# Fitting an antibody to a KH domain

How can one binder satisfy a surface that mixes charged side chains, nonpolar patches and exposed backbone? That is the problem posed by this site, formed largely by helices and strands of a K Homology (KH) domain-containing protein from Emiliania huxleyi. All structures and outcomes here are computed predictions, and none comes from an experiment.

Target: PRVLKLLFPHNSCGVVMGRGGEFIRQLITATGASVRISQPSEMIVATQERVVTISGNVAAVDAAQDAIFQRM

Starting antibody Fv: VH: QVQLVQSGAEMKKPGSSVKVSCKASGGTYRNYRTDWVRQAPGQGLEWMGGINPNYDLIKYAEKFQGRLTITADRATNTAYMELSSLRFEDTAIYYCARLDFSLRTPRFDFYWGQGTLVTVSS VL: DIVMTQSPLSLPVTPGEPASISCRSNQSLDEYNDGIILNWYLQRPGQSPQVLIYFISRRAPGVPDRFSGSGSGTDFTLKISRVEAEDVGVYYCMQEDTMIATFGPGTKVDIK

The two are predicted to dock like this:
């Protein structure tokens, strides 16, 4: 098992979610990874960043990370 | 547009193995996932496992772990399942289901094969 | 293990009537980041299954808008606003978590 934590600016998290959560569900379906974004209430106030946590086996985590960066 | 064609029906004896193929023709998507689902006579659908060959991701239902192997050949656009140590209760129609997707846009295309009857009898 | 149940298991209908099928999981599916994956499939007599609804409420390409899906947590619903004769068959829900999927037992919809 692997866990990857990424810091994203709060106002960029919509890209990872997609409209109505479509991209994050697509990402989970396509890669088999667990993907979670911290709630706005859990934002790192000092930097205005939220945590995107990707977990699963190495291949699943790598695939999810690649897909997120390709979307950016 | 994409058509999934599965290999033909099989008659097998208990203790043997069966390999079912699922060939996709048409379509241009390079990122896809194939799942195997079976249906025993008069019963519901049962998920067996799946593969995303683009990321070498393979998952199996726990009850099939150890005797189910799923593979894919990207050159021929064909997925395979092989079930070993066959029992009478493995008699079922075996379906492949394919999901073609783009991770850049919210597009999903869904396809199912015609099914392959595997009969296990002595 | 996730166990999916459906209610009813058999649903006789008259064309033109609405229909509603429930699907329930024994464990709360993860809703935190809209990551719940719950799909609906129809298997018409003698045919392979086909997807109707994915991601709880999204209609697959070509699926008529009389089909709608909703739900959260452990409870999900497929609705058909006006049943047509071609809608007979067995309806299955399916949940998925990290590429591991579980089907419900199916609901057989028949013309009475």
């Amino acid at each position: 098992p692997r866990v990857l934590k990424l810091l994203f600016p709060h106002n960029s998290c919509g890209v990872v979610m997609g409209r109505g959560g479509e991209f994050i569900r697509q990402l989970i379906t396509a890669t088999g990874a667990s993907v979670r974004i911290s709630q706005p209430s859990e934002m790192i106030v000092a930097t205005q960043e939220r945590v995107v946590t990707i977990s699963g086996n190495v291949a699943a985590v790598d695939a999810a990370q690649d897909a997120i960066f390709q979307r950016m | 547009q994409v058509q999934l064609v599965q290999s033909g029906a099989e008659m097998k004896k208990p203790g043997s193995s069966v390999k079912v193929s699922c060939k996709a023709s048409g379509g241009t998507y390079r990122n896809y996932r194939t799942d195997w689902v079976r249906q025993a006579p008069g019963q519901g659908l049962e998920w067996m496992g799946g593969i995303n060959p683009n990321y070498d991701l393979i998952k199996y239902a726990e009850k099939f772990q150890g005797r189910l192997t799923i593979t894919a050949d990207r050159a021929t656009n064909t997925a395979y399942m092989e079930l070993s140590s066959l029992r009478f209760e493995d008699t079922a129609i075996y379906y492949c289901a394919r999901l073609d997707f783009s991770l850049r846009t919210p597009r999903f295309d869904f396809y199912w094969g015609q099914g392959t009857l595997v009969t296990v009898s002595s | 293990d996730i166990v999916m149940t459906q209610s009813p298991l058999s649903l006789p209908v008259t064309p033109g009537e609405p229909a509603s099928i429930s699907c329930r999981s024994n464990q709360s599916l993860d809703e935190y980041n809209d990551g719940i994956i719950l799909n609906w499939y129809l298997q018409r007599p003698g045919q392979s299954p086909q997807v109707l609804i994915y991601f709880i409420s999204r209609r697959a390409p070509g699926v008529p808008d009389r089909f709608s899906g909703s739900g959260s947590g452990t409870d999900f619903t497929l609705k058909i606003s006006r049943v047509e004769a071609e809608d007979v068959g067995v309806y299955y829900c399916m949940q998925e978590d990290t590429m591991i999927a579980t089907f419900g037992p199916g609901t057989k919809v028949d013309i009475k």

Residues are numbered sequentially along each chain, not by an antibody scheme. Each design mutates the incumbent, the best design so far.

## 1. Heavy-chain D56G+R107S

Q: Neither D56 in CDR-H2 nor R107 in CDR-H3 touches the target steadily. Can I order D56G+R107S without worrying about losing binding?

A: Yes, predicted binding improves, and this becomes the incumbent. G56 only grazes target N57, S107 makes no steady contact, and heavy-chain S102 and T105 lose hydrogen bonds to target Q26. Light-chain N33 gains one to target R25, but the contacts offer no clear explanation.

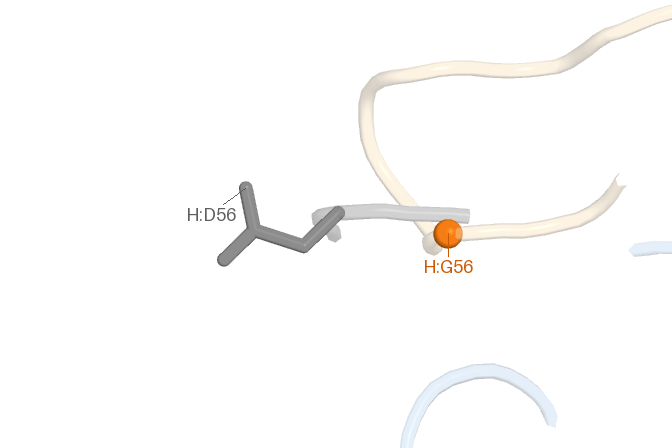
Heavy-chain D56G, old side chain gray and new orange; target residues, blue in these close-ups, are too distant to appear. Here and below, any dashes link polar atoms that lie close in one sampled model; the discussion ignores those that don't recur across predictions.

## 2. Light-chain G35Y+I37Y

Q: In CDR-L1, G35 brushes target R25 and I28, while I37 packs against target I28 and T29. Is G35Y+I37Y predicted to bind worse than the incumbent?

A: Yes, far worse, and no reliable pose emerges. Two aromatic rings may overcrowd this loop against the helix, though neither can be blamed individually.

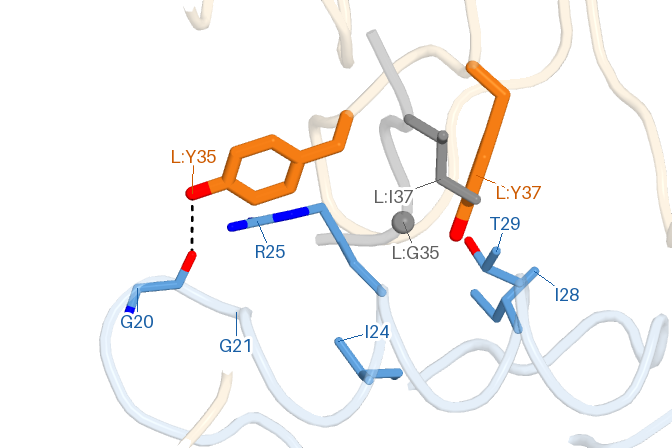
Light-chain G35Y+I37Y with target G21, I24, R25, I28 and T29.

## 3. Heavy-chain R33Y + light-chain D34S

Q: R33 in CDR-H1 hydrogen-bonds to the backbone of target T29, and D34 in CDR-L1 rests against target M17. Is this variant predicted to be the better binder?

A: No, it is predicted to be far worse, and the model cannot place it confidently. Losing arginine's flexible hydrogen-bond donor could matter, as could losing aspartate's charge.

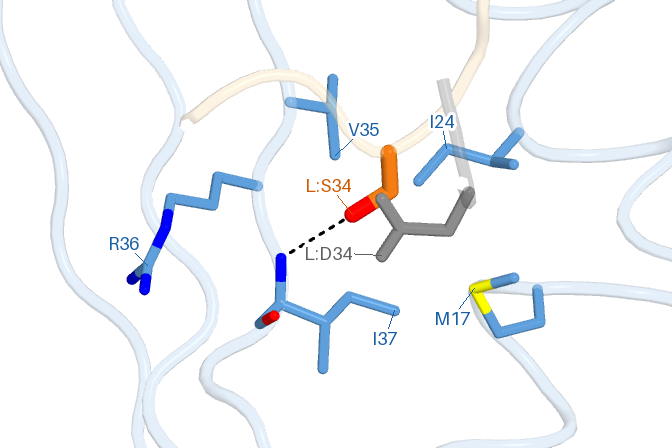
Light-chain D34S with target M17, I24, V35, R36 and I37.

## 4. Heavy-chain Y55F + light-chain T98L

Q: Y55 in CDR-H2 lies against target A30, T31 and A63; T98 in CDR-L3 meets target G32 and S34. Can I make both mutations without sacrificing binding?

A: Yes, predicted binding holds steady, so the incumbent stays. F55 keeps those contacts, adds target A59 and hydrogen-bonds through its backbone to target N57. L98 retains only target S34. The ring at heavy-chain 55 probably matters more than its hydroxyl on this alanine-rich patch.

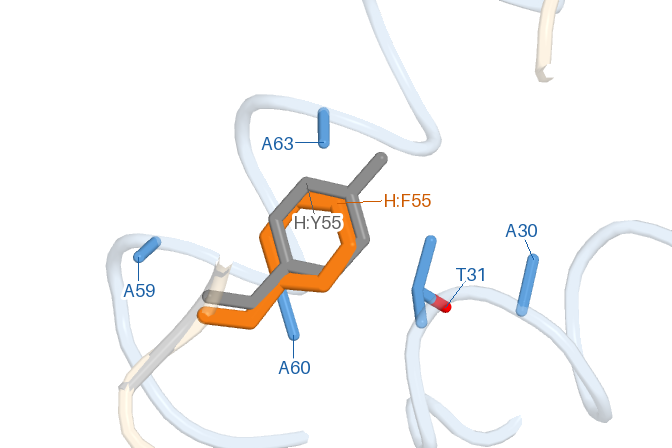
Heavy-chain Y55F with target A30, T31, A59, A60 and A63.

## 5. Light-chain I37T

Q: I37 packs against target I28 and T29. Does the model make I37T a worse binder than the incumbent?

A: Yes, predicted binding falls. T37 has no steady contact, and light-chain D34 loses target M17. The shorter, more polar threonine probably cannot replace isoleucine's hydrophobic packing against the helix.

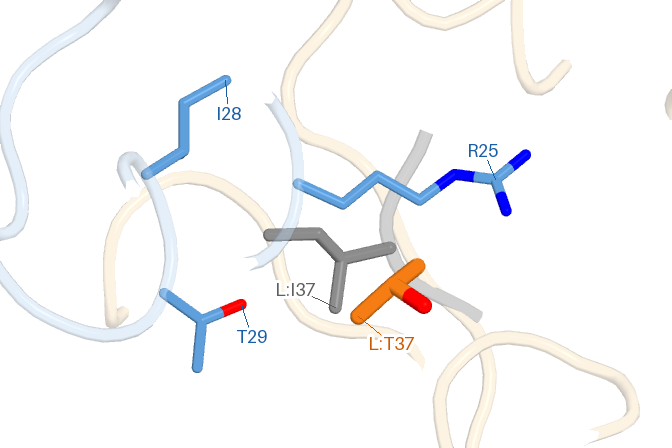
Light-chain I37T with target R25, I28 and T29.

## 6. Heavy-chain R33Y+G56D

Q: R33 bonds to the backbone of target T29, and G56 barely reaches target N57. Is R33Y+G56D predicted to bind better?

A: No, it is predicted to be far worse, with no trustworthy pose. The starting design has a pose with D56, so suspicion falls on R33Y, shared with design 3. Neither design tests it alone.

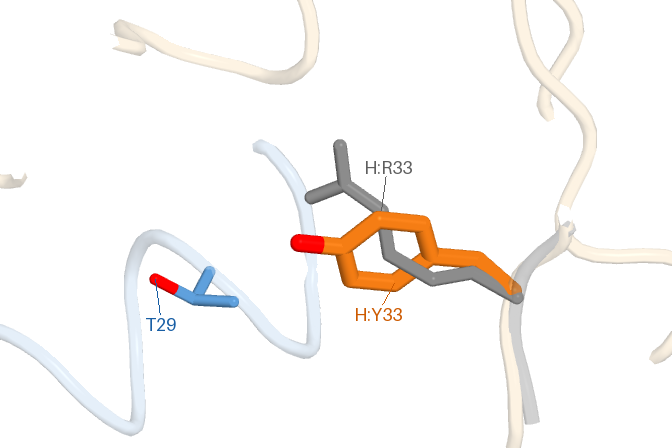
Heavy-chain R33Y, laid onto the incumbent's pose, with target T29.

## 7. Light-chain G35N+I36G

Q: G35 skims target R25 and I28, and I36 hydrogen-bonds to target R25 through its backbone. Can I order G35N+I36G without risking binding?

A: Yes, binding is expected to improve, and this becomes the incumbent. N35 packs against target I24 and I28 and hydrogen-bonds to the backbone of target V35. G36 keeps the bond to target R25, which needs no side chain. Asparagine's amide plausibly suits the exposed strand, while glycine may help the loop settle.

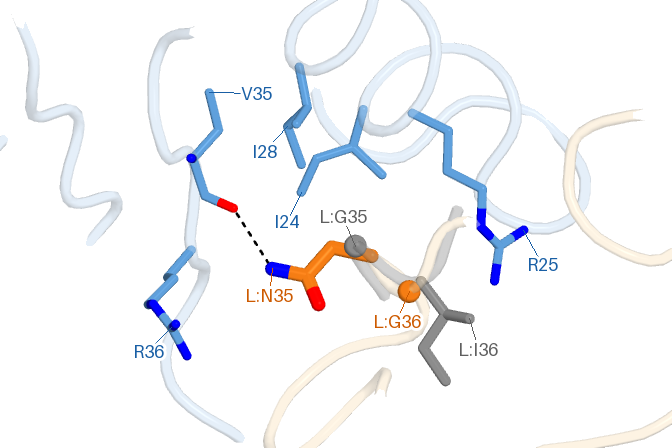
Light-chain G35N+I36G with target I24, R25, I28, V35 and R36.

## 8. Heavy-chain L103Y + light-chain N33T

Q: L103 in CDR-H3 contacts target Q26, L27, A30 and A67. N33 in CDR-L1 touches target M17, R36 and I37, bonding to the backbone of the last. Is predicted binding worse with this pair?

A: Yes, far worse. Y103 reaches target F23 and R71 but leaves target L27. T33 keeps only target R36 and loses the hydrogen bond. Either a poorly fitting ring or threonine's shorter reach could be responsible.

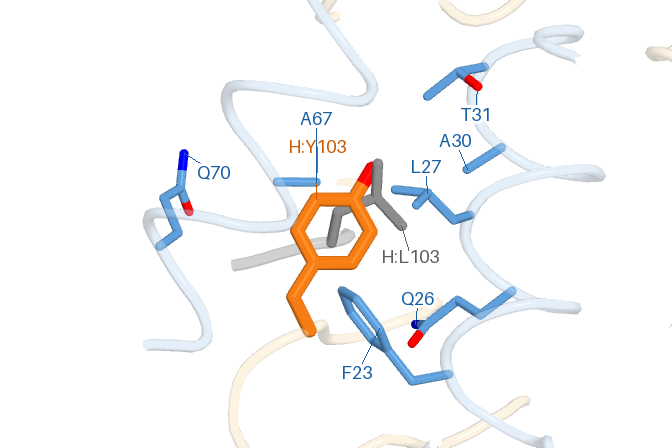
Heavy-chain L103Y with target F23, Q26, L27, A30, T31 and A67.

## 9. Heavy-chain F108Y + light-chain E31A

Q: F108 in CDR-H3 leans on target Q26 and T29, and E31 in CDR-L1 forms a salt bridge with target R36. Is this variant predicted to beat the incumbent?

A: No, it is predicted to be worse. Y108 loses target T29, and A31 hardly touches target R36. The missing charge pair, the reduced packing, or both may explain it.

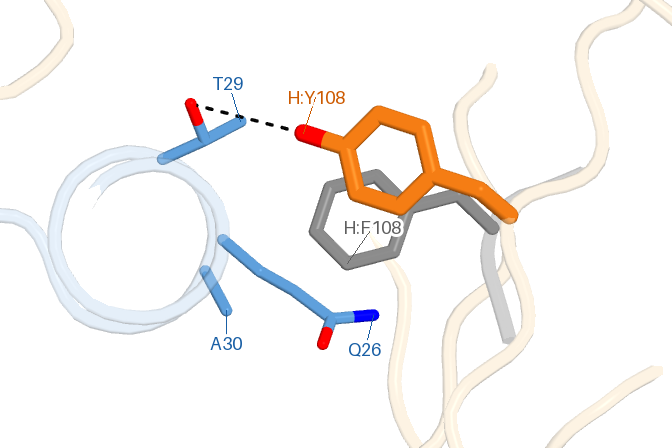
Heavy-chain F108Y with target Q26, T29 and A30.

## 10. Heavy-chain N52I

Q: N52 in CDR-H2 hydrogen-bonds to the backbone of target A30. Can I order N52I and expect to keep binding?

A: Yes, predicted binding improves, giving a new incumbent. I52 trades the hydrogen bond for packing against target T31, and the salt bridge from light-chain E31 to target R36 also disappears. Nonpolar contact at this helix end seems worth more than a polar bond that must compete with water.

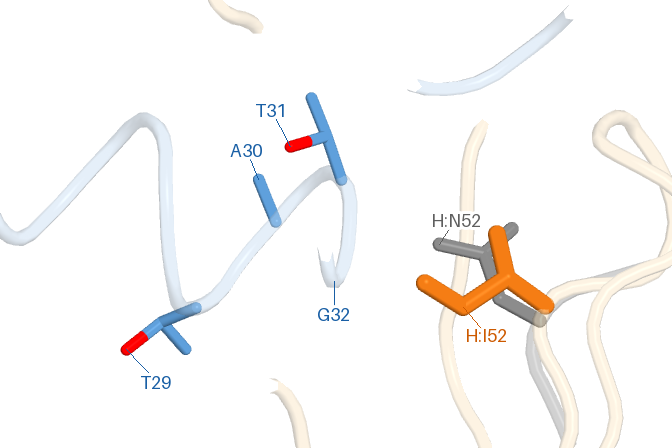
Heavy-chain N52I with target T29, A30, T31 and G32.

## 11. Light-chain G36S+I37V

Q: The backbone of G36 bonds to target R25, and I37 now packs against target R25 and I28. Is G36S+I37V expected to bind worse than the incumbent?

A: Yes, far worse. S36 only brushes target R25, and V37 loses target I28. Like threonine, valine may be too short. Serine may also disturb the loop, although the earlier isoleucine at light-chain 36 made the backbone bond, so that bond does not strictly require glycine.

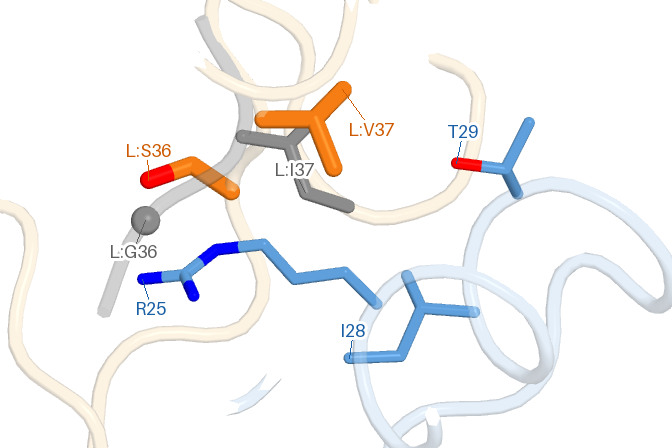
Light-chain G36S+I37V with target R25, I28 and T29.

## 12. Heavy-chain R33G+F101M

Q: R33 still bonds to the backbone of target T29, and F101 in CDR-H3 sits against target A30. Is R33G+F101M the better binder in the model?

A: No, it is predicted to be far worse and finds no dependable pose. Every design replacing R33 has ended this way, suggesting that it anchors the interface, though F101M may contribute.

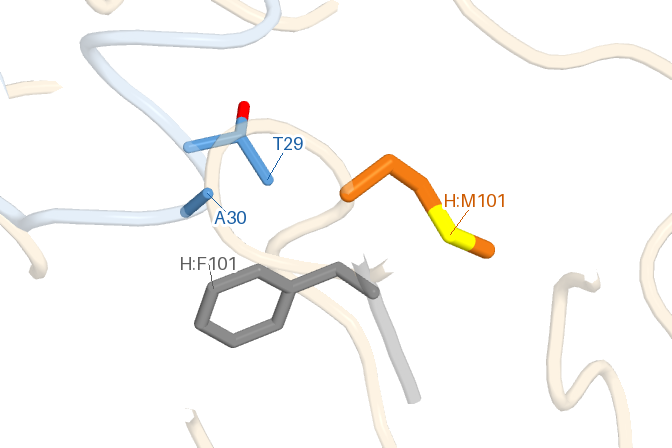
Heavy-chain F101M, laid onto the incumbent's pose, with target T29 and A30.

## 13. Light-chain I37Y+R58K

Q: I37 contacts target R25 and I28, and R58 in CDR-L2 forms a salt bridge with target E22. Can I make I37Y+R58K without losing binding?

A: No, predicted binding drops sharply. K58 preserves the salt bridge, whereas Y37 gives up both contacts and just grazes target T29. That points toward the tyrosine, without clearing the lysine: both smaller and larger replacements seem to fit light-chain 37 poorly.

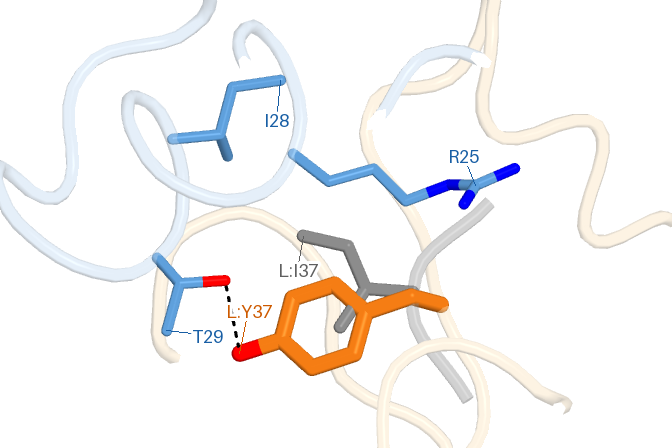
Light-chain I37Y with target R25, I28 and T29.

## 14. Heavy-chain F101V + light-chain N33D

Q: F101 packs against target A30, and N33 hydrogen-bonds to the backbone of target I37. Does this pair leave predicted binding below the incumbent's?

A: No, it is predicted to bind better and takes over. V101 still touches target A30. D33 keeps the hydrogen bond, packs against target R36 and I37, and adds a salt bridge to that arginine. Aspartate offers asparagine's reach plus a complementary charge, a plausible benefit that cannot be separated from F101V.

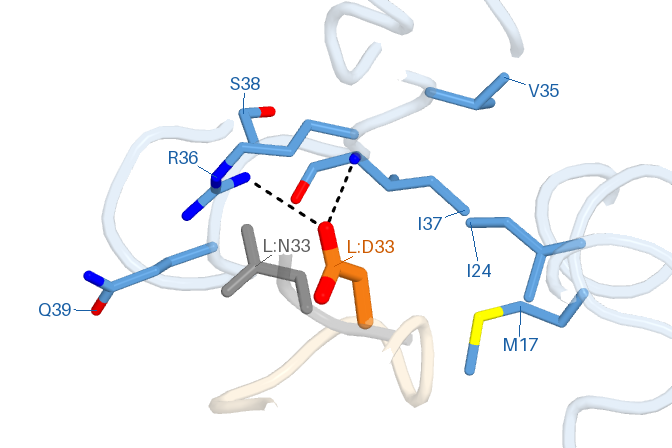
Light-chain N33D with target M17, V35, R36, I37 and Q39.

## 15. Heavy-chain S102Y + light-chain I56L

Q: S102 in CDR-H3 has no steady contact, and I56 in CDR-L2 just reaches target R25. Is this variant predicted to be the better binder?

A: No, it is predicted to be far worse. Y102 makes a backbone hydrogen bond to target Q26, and L56 has no steady contact. Elsewhere, light-chain D30 loses its salt bridge to target R25, and light-chain D33 its bond to target I37. The effect may be indirect, but its source is unclear.

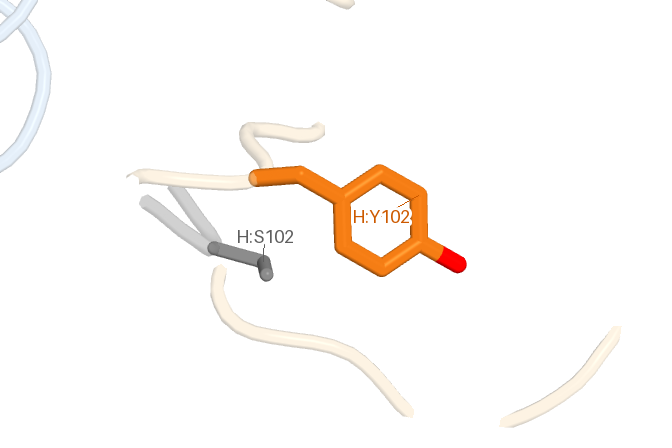
Heavy-chain S102Y, with no target residue near enough to draw.

## What this target wants

Design 14 is the overall best, with a confidently modelled interface and far better predicted binding than the start. It carries heavy-chain N52I+D56G+F101V+R107S and light-chain N33D+G35N+I36G.

Final design: VH: QVQLVQSGAEMKKPGSSVKVSCKASGGTYRNYRTDWVRQAPGQGLEWMGGIIPNYGLIKYAEKFQGRLTITADRATNTAYMELSSLRFEDTAIYYCARLDVSLRTPSFDFYWGQGTLVTVSS VL: DIVMTQSPLSLPVTPGEPASISCRSNQSLDEYDDNGILNWYLQRPGQSPQVLIYFISRRAPGVPDRFSGSGSGTDFTLKISRVEAEDVGVYYCMQEDTMIATFGPGTKVDIK

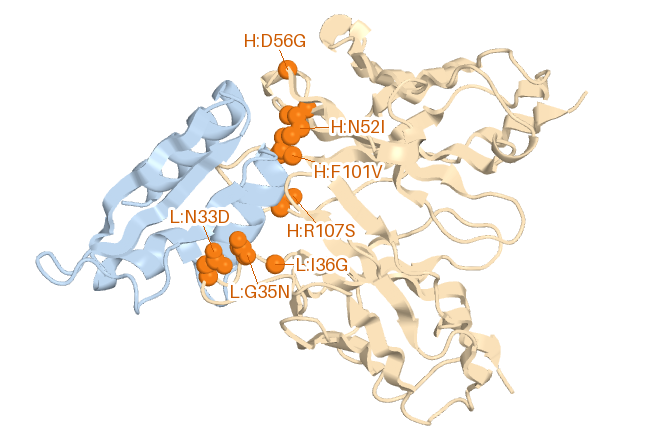
The final complex, target pale blue and binder pale orange, with side chains that differ from the start as orange spheres.

On the heavy chain, the predictions favor R33 bonding to the backbone of target T29, accompanied by nonpolar packing: I52 on target T31, an aromatic ring at 55 near target A59 and A63, V101 on target A30, and L103 on target L27 and A30.

On the light chain, they favor complementary charges: D30 for target R25, D33 for target R36, and R58 for target E22. D33 and N35 also satisfy the target's strand backbone, G36 bonds to target R25, and I37 covers target I28.

The predictions argue against replacing heavy-chain R33 or changing the size of light-chain I37. They also discourage adding tyrosine at heavy-chain 102 or 103 or light-chain 35. Most of these lessons come from paired mutations; only the benefit of heavy-chain N52I and the cost of light-chain I37T are isolated.